Student: The target is a beta-lactamase hydrolase-like protein with a phosphatase-like domain, possibly just one domain of it. The site spans several loops and neighbouring helices.

Target sequence: MADIRRVTDAFAVAPQISEKDVEEIAAAGFKTIIANRPDGEGGIEQPRMGPIRAKAEALGLTFVALPFSGAPTPEIVERMGGILNEAPQPVLAYCRTGTRCITAWALTHAGQGTGQEIVDAAAGAGYDLSSIESLL

Starting minibinder, 89 residues: GRRLRRLLRRLRNPGYRRFFLLMLAMMQNLLNKANDEDADEYFEDLFADYEEEYEEVDVEEAEDEEEAELIKKFKELMKKFLERKRARQ

Computed backbone of the complex, before any changes:
Amino acid sequence: MADIRRVTDAFAVAPQISEKDVEEIAAAGFKTIIANRPDGEGGIEQPRMGPIRAKAEALGLTFVALPFSGAPTPEIVERMGGILNEAPQPVLAYCRTGTRCITAWALTHAGQGTGQEIVDAAAGAGYDLSSIESLL
Amino acid sequence: GRRLRRLLRRLRNPGYRRFFLLMLAMMQNLLNKANDEDADEYFEDLFADYEEEYEEVDVEEAEDEEEAELIKKFKELMKKFLERKRARQ
């Protein structure tokens, strides 16, 4: 079963997904999958990005690779913002736990006066970003 | 590691300083959640890549007091995380 953690009507995050999960994600109405986890990070047990992309595209979803390790850099945030503005919605982003994904998502909204709303949305999805609210 | 040194050299860019402050806030928040395995996984997901190289970073090479304080705080938080991780094993 896919562990989809909805943040807004347009955006959700998930821990590492499998090819089977892609079927559930498509059935749930998602149009785009963003992969934020590099291949090999979790060793041989980690499902590879290639087969996941192939499955997503076979089901008509857009697949975008934006892998990164650690905290998202300003370059990653800029690229994430571009993807979120242009990709068919709703969008699901996955990494190891969802944390990289939702952190990058939250940072795309920085400087817009919506920090509390962003923190509240993340909390609804199970992620505590309260410590950075004042910087969003 | 080259990754940490590259990140720290970028601290001279104001946009990266703001980003680094956000990163430190996340590290502190996750460490404040004692006995929370999910918080430890989030910390590891975001910052474990630095655990073998953070001690190699030289605070004395900072260009100004603000950069030095950021590097010191980063090293402090990494040390706390590694101590907690070891205690759980």

Tutor: All structures and binding outcomes here are computed, not measured in a lab. Each design alters the template, the best binder so far.

Student: The start has no reliable pose, so its contacts are unknown. Is R3L+Y42Q predicted to be a better binder, worse, or equivalent?

Tutor: Far better, and it becomes the template. Q42, in the binder's third helix, rests against target T99, while L3, in its first, makes no lasting contact. Glutamine may suit that polar spot better than a bulky ring, but neither change can take the credit alone.

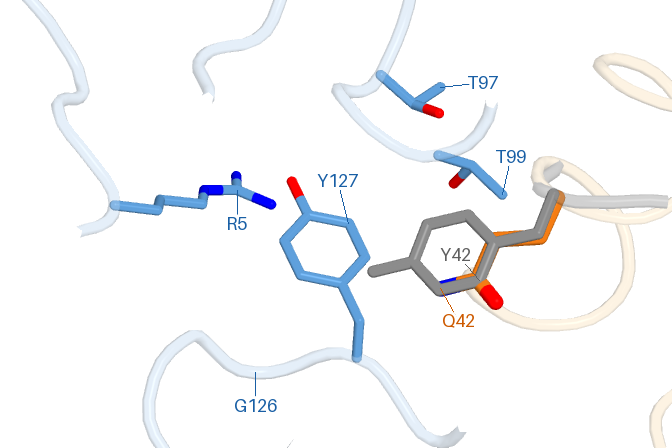
Y42Q near target T97, T99 and Y127, with the old side chain gray, the new one orange and target residues blue. Throughout, dashed lines are the polar contacts of just the one model drawn; the discussion ignores those that don't recur across predictions.

Student: Binder D38, in the third helix, has no stable contact. Does the prediction favour D38E or disfavour it?

Tutor: Neither, it seems, so the template stays. E38 only grazes target R5 and G126, perhaps too lightly to matter.

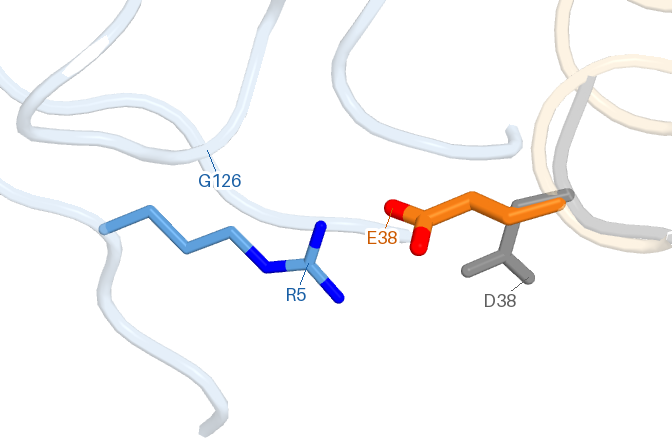
D38E beside target R5 and G126.

Student: Further along that helix, D49 brushes target S69 and G70. Sort D49T by expected binding: stronger, weaker, or no change.

Tutor: Stronger, and it is carried forward. T49 settles against target S69. Binder E44 gains a salt bridge to target R96, and binder D45 a hydrogen bond to the backbone of target T97. An uncharged threonine may seat the helix better against these loops.

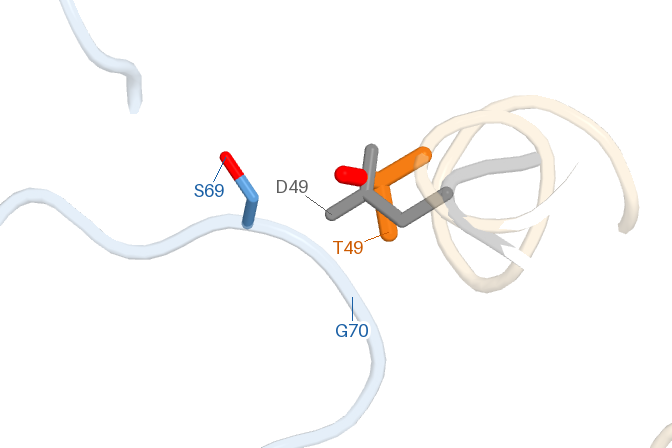
D49T beside target S69 and G70.

Student: Binder L46, also in the third helix, nestles against target A71, T99 and R100, with a backbone hydrogen bond to A71. Say whether L46F raises predicted binding.

Tutor: It doesn't; it lowers it sharply. F46 reaches target T103 but loses that hydrogen bond, and binder R18 parts from target L135. The ring probably crowds the space and shifts the binder.

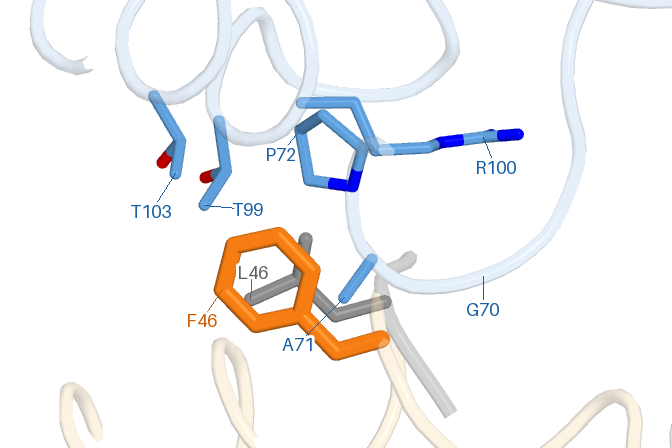
L46F among target A71, T99, R100 and T103.

Student: Binder M26, in the second helix, touches target T103 and I132. Binder D45 contacts target R96 and T99, hydrogen-bonds to T97 and forms a salt bridge with R100. After M26T+D45W, does modelled binding go down?

Tutor: Yes, a long way, and no reliable pose remains. Threonine shortens a hydrophobic side chain, and tryptophan puts bulk where an acid meets a polar loop. Either or both could be responsible.

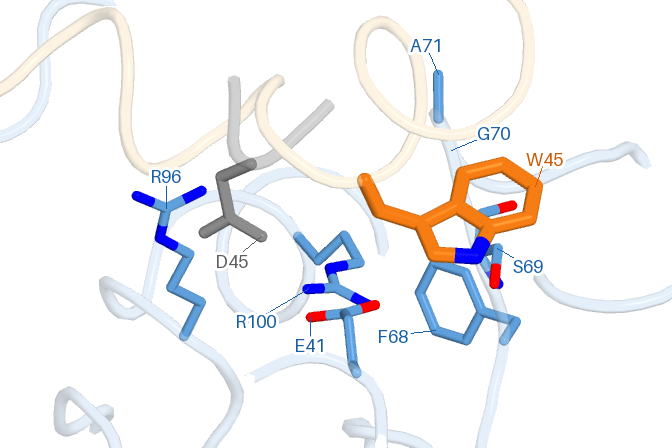
D45W laid onto the template's pose, near target A71, R96 and R100.

Student: In the binder's second helix, F19 lies along target A71, P72, T73 and P74. True or false: F19Y strengthens predicted binding.

Tutor: False; it gets weaker. Of those four, Y19 keeps only P74. The added hydroxyl may be awkward on this largely nonpolar stretch.

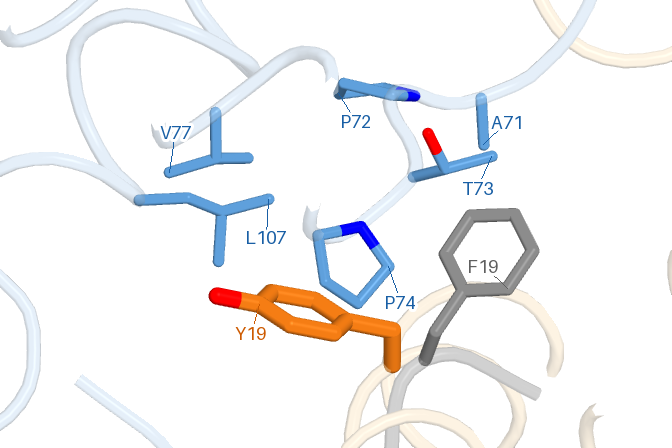
F19Y beside target A71, P72, T73 and P74.

Student: Back to binder L46, against target A71, T99 and R100. Is L46H expected to bind better, worse, or equivalently?

Tutor: Far worse. H46 keeps the backbone bond to target A71 but trades T99 for T103, and binder R18 again leaves target L135. Both rings fare badly, with or without that bond, so leucine's shape is probably what counts.

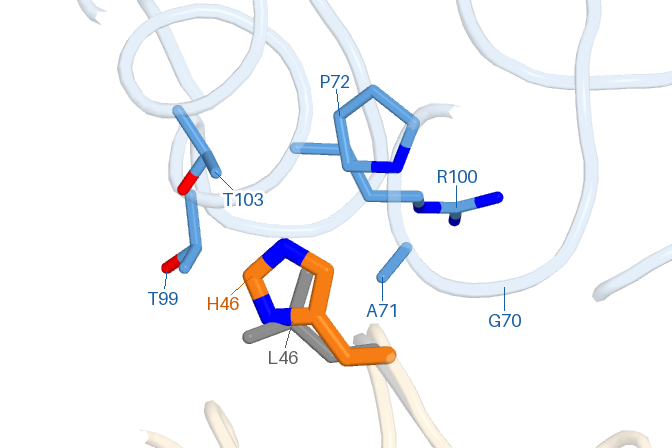
L46H among target A71, T99, R100 and T103.

Student: Binder N29, in the second helix, touches target S131, and binder L46 sits as before. Does N29H+L46F favour modelled binding or disfavour it?

Tutor: Disfavours it heavily. H29 still meets target S131, while F46 exchanges target T99 and R100 for P72 and T103. L46F is very costly alone, so the histidine's effect is unclear.

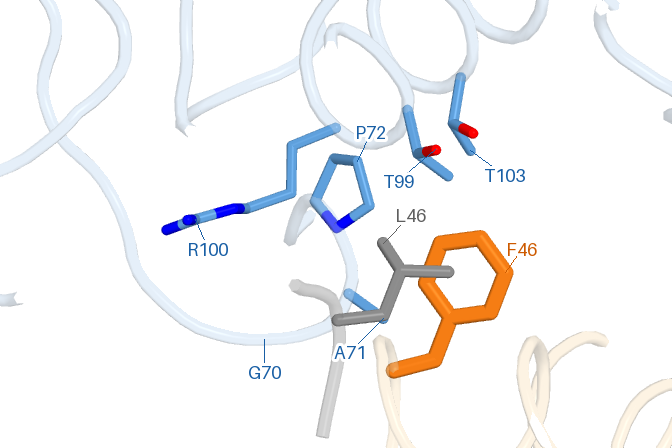
L46F in the double change, near target A71, P72 and T103.

Student: Take that same N29, on target S131. Where does the prediction put N29W: stronger binder, weaker, or no change?

Tutor: Much weaker. W29 touches target D128 and S131, but binder A25 loses S131, and binder R18 and D45 each lose a contact. The large ring may prop the helix away from the target.

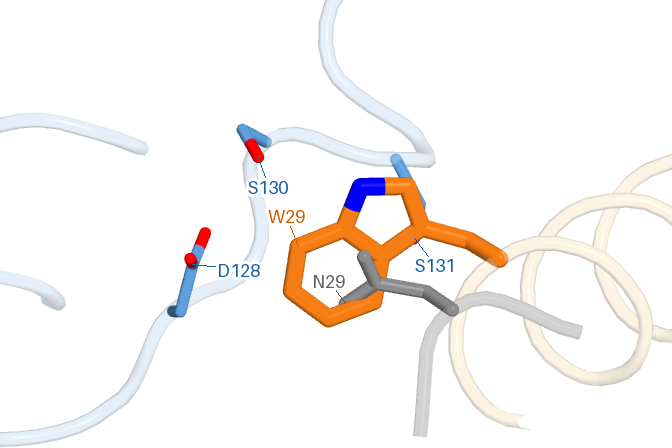
N29W beside target D128 and S131.

Student: Binder D38 still lacks a steady partner, but the template now carries T49. Say whether D38E raises computed binding here.

Tutor: It does, and this design becomes the template. E38 forms a salt bridge with target R5, and binder K33 meets target D128. Glutamate's extra reach may help once T49 is present, so the same change can fare differently in different templates.

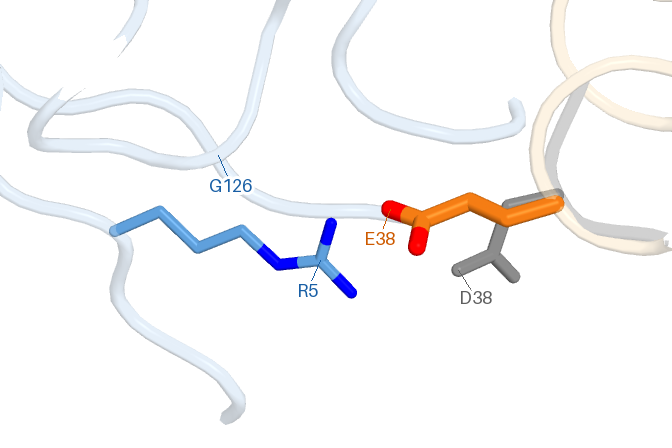
D38E with target R5 and G126.

Student: Binder E44, in the third helix, pairs with target R96. After E44R, does predicted binding drop?

Tutor: Yes, it drops. R44 still lies against R96, but two positive charges now replace a salt bridge and probably repel.

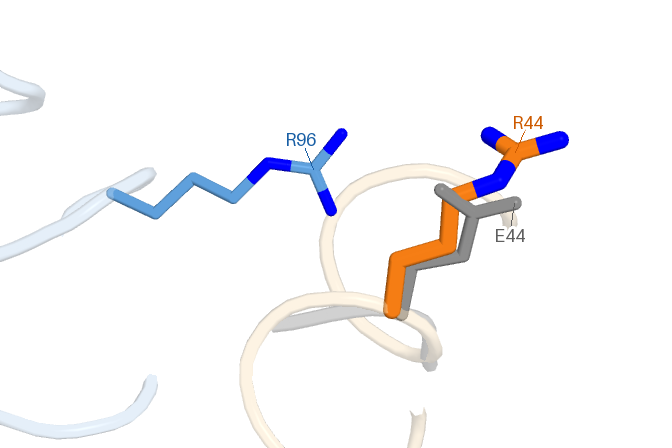
E44R beside target R96.

Student: Binder M26 rests on target T103 and I132. True or false: M26F is predicted to strengthen binding.

Tutor: False; it gets far weaker. F26 keeps target T103 and adds T99 and L129, but loses I132. A rigid ring likely cannot follow the surface as flexible methionine does.

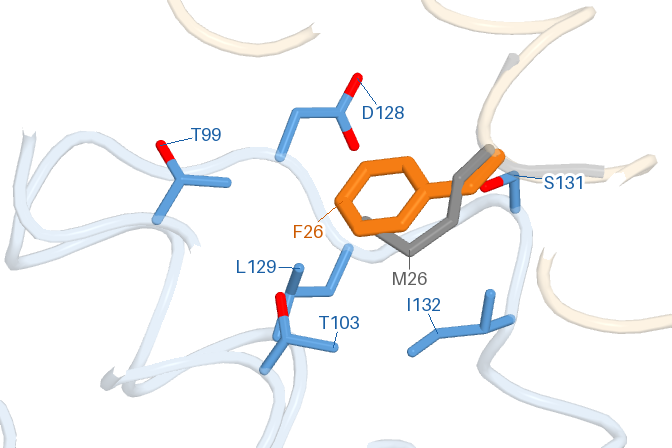
M26F among target T99, T103, L129 and I132.

Student: Return to binder E44 and its salt bridge with target R96. Sort E44Q by modelled binding: stronger, weaker, or no change.

Tutor: Weaker. Q44 hardly reaches R96, and binder E38 loses its bridge to target R5. Glutamine is about glutamate's size, so together with E44R this suggests the negative charge matters.

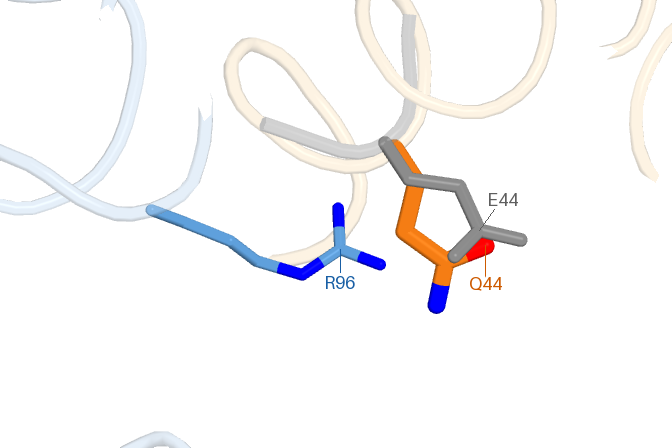
E44Q beside target R96.

Student: Binder L22, in the second helix, contacts target L107, I132 and L135. Say whether L22F raises expected binding.

Tutor: It doesn't; binding is flat, and the template keeps leucine. F22 gives up target L135 and adds A71, P72 and T103. This hydrophobic patch seems to have room for a ring, though the extra contacts bring no clear gain.

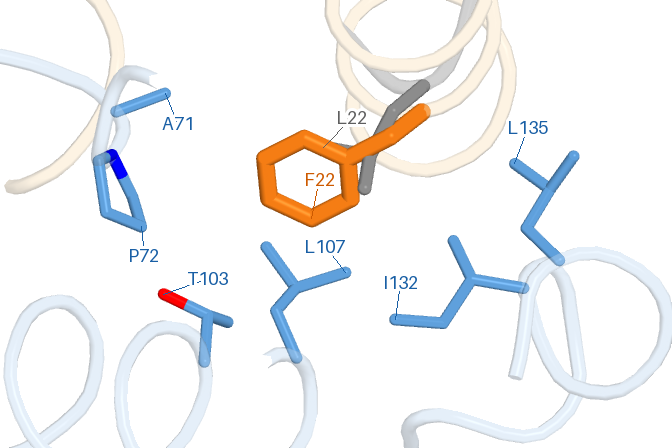
L22F among target P72, T103, L107, I132 and L135.

Student: Binder E41, in the third helix, also bridges to target R96. Does computed binding fall after E41Y?

Tutor: Yes, it falls. Y41 only skims target R96 and T97, and binder D45 stops resting on R96. The lost charge, the added bulk or both may unsettle the fit at this loop.

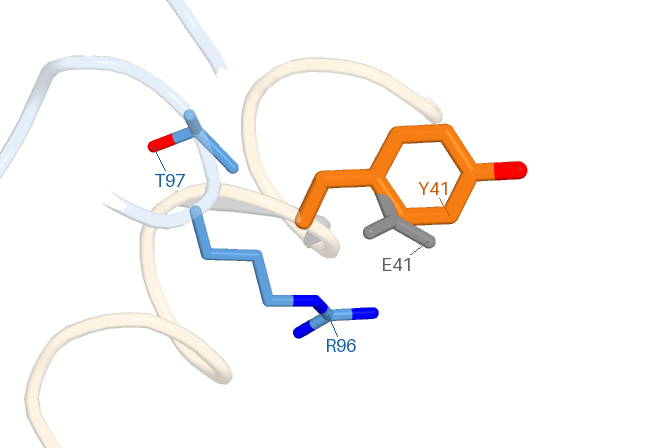
E41Y beside target R96 and T97.

Student: Binder R18, in the second helix, touches target L135 and hydrogen-bonds to its backbone, while binder F19 covers target A71 through P74. True or false: R18Q+F19Y improves predicted binding.

Tutor: False; it weakens. Q18 scarcely meets target L135. Y19 keeps the ring's contacts this time and adds a hydrogen bond to the backbone of target A71. Lost packing is therefore no general explanation for tyrosine, and R18Q's share cannot be separated.

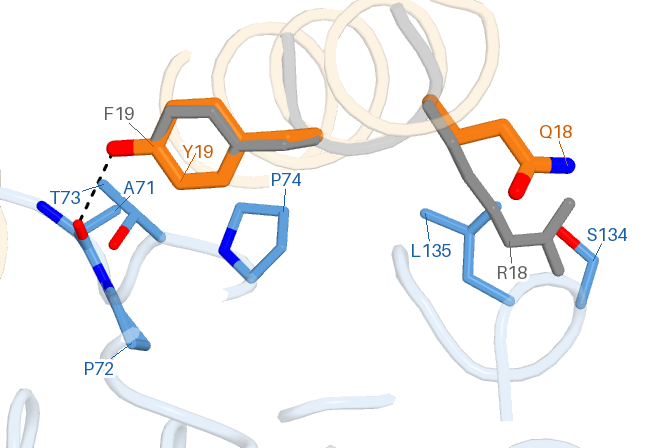
R18Q+F19Y near target A71, P74 and L135.

Student: Binder E38 has its salt bridge to target R5. By prediction, is E38T better, worse, or equivalent?

Tutor: Equivalent, so the template stays. T38 has no lasting contact, and binder E41 loses its bridge to target R96. Neither bridge seems essential, so the contacts don't fully explain the gain from D38E.

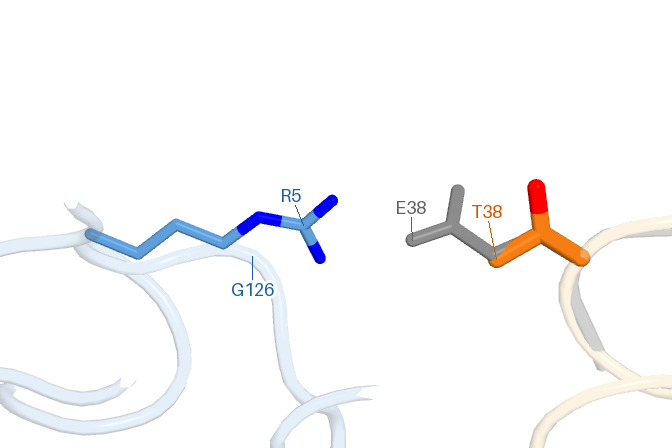
E38T beside target R5 and G126.

Student: Which design is best overall?

Tutor: The one carrying R3L+D38E+Y42Q+D49T. It is predicted to bind far better than the start, with a confidently modelled interface along its second and third helices.

Its sequence: GRLLRRLLRRLRNPGYRRFFLLMLAMMQNLLNKANDEEADEQFEDLFATYEEEYEEVDVEEAEDEEEAELIKKFKELMKKFLERKRARQ

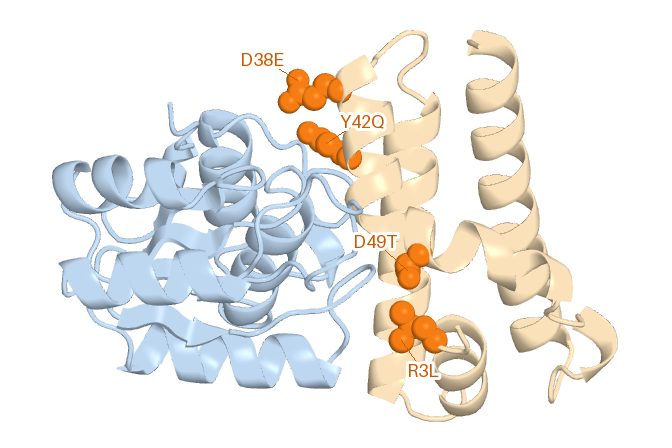
The whole final complex, with the target pale blue, the binder pale orange and side chains that differ from the start as orange spheres.

Student: So what does this target want from a binder?

Tutor: The predictions favour a closely fitted hydrophobic centre: binder L46 against target A71, T99 and R100, binder M26 on target T103 and I132, and binder F19 along target A71 through P74. Binder position 22 accepts leucine or phenylalanine.

Beside that centre, they favour acids at binder 41, 44 and 45, facing target R96 and R100. The case for charge is clearest at 44, while D45's rests mainly on its contacts. Threonine suits binder 49, and glutamine fits at 42, though its benefit is not separated from R3L. With T49 present, glutamate and threonine do about equally well at binder 38.

They disfavour rings at binder 26 and 46, tryptophan at 29, tyrosine at 19 or 41, the pair M26T+D45W, and removing or reversing the charge at 44.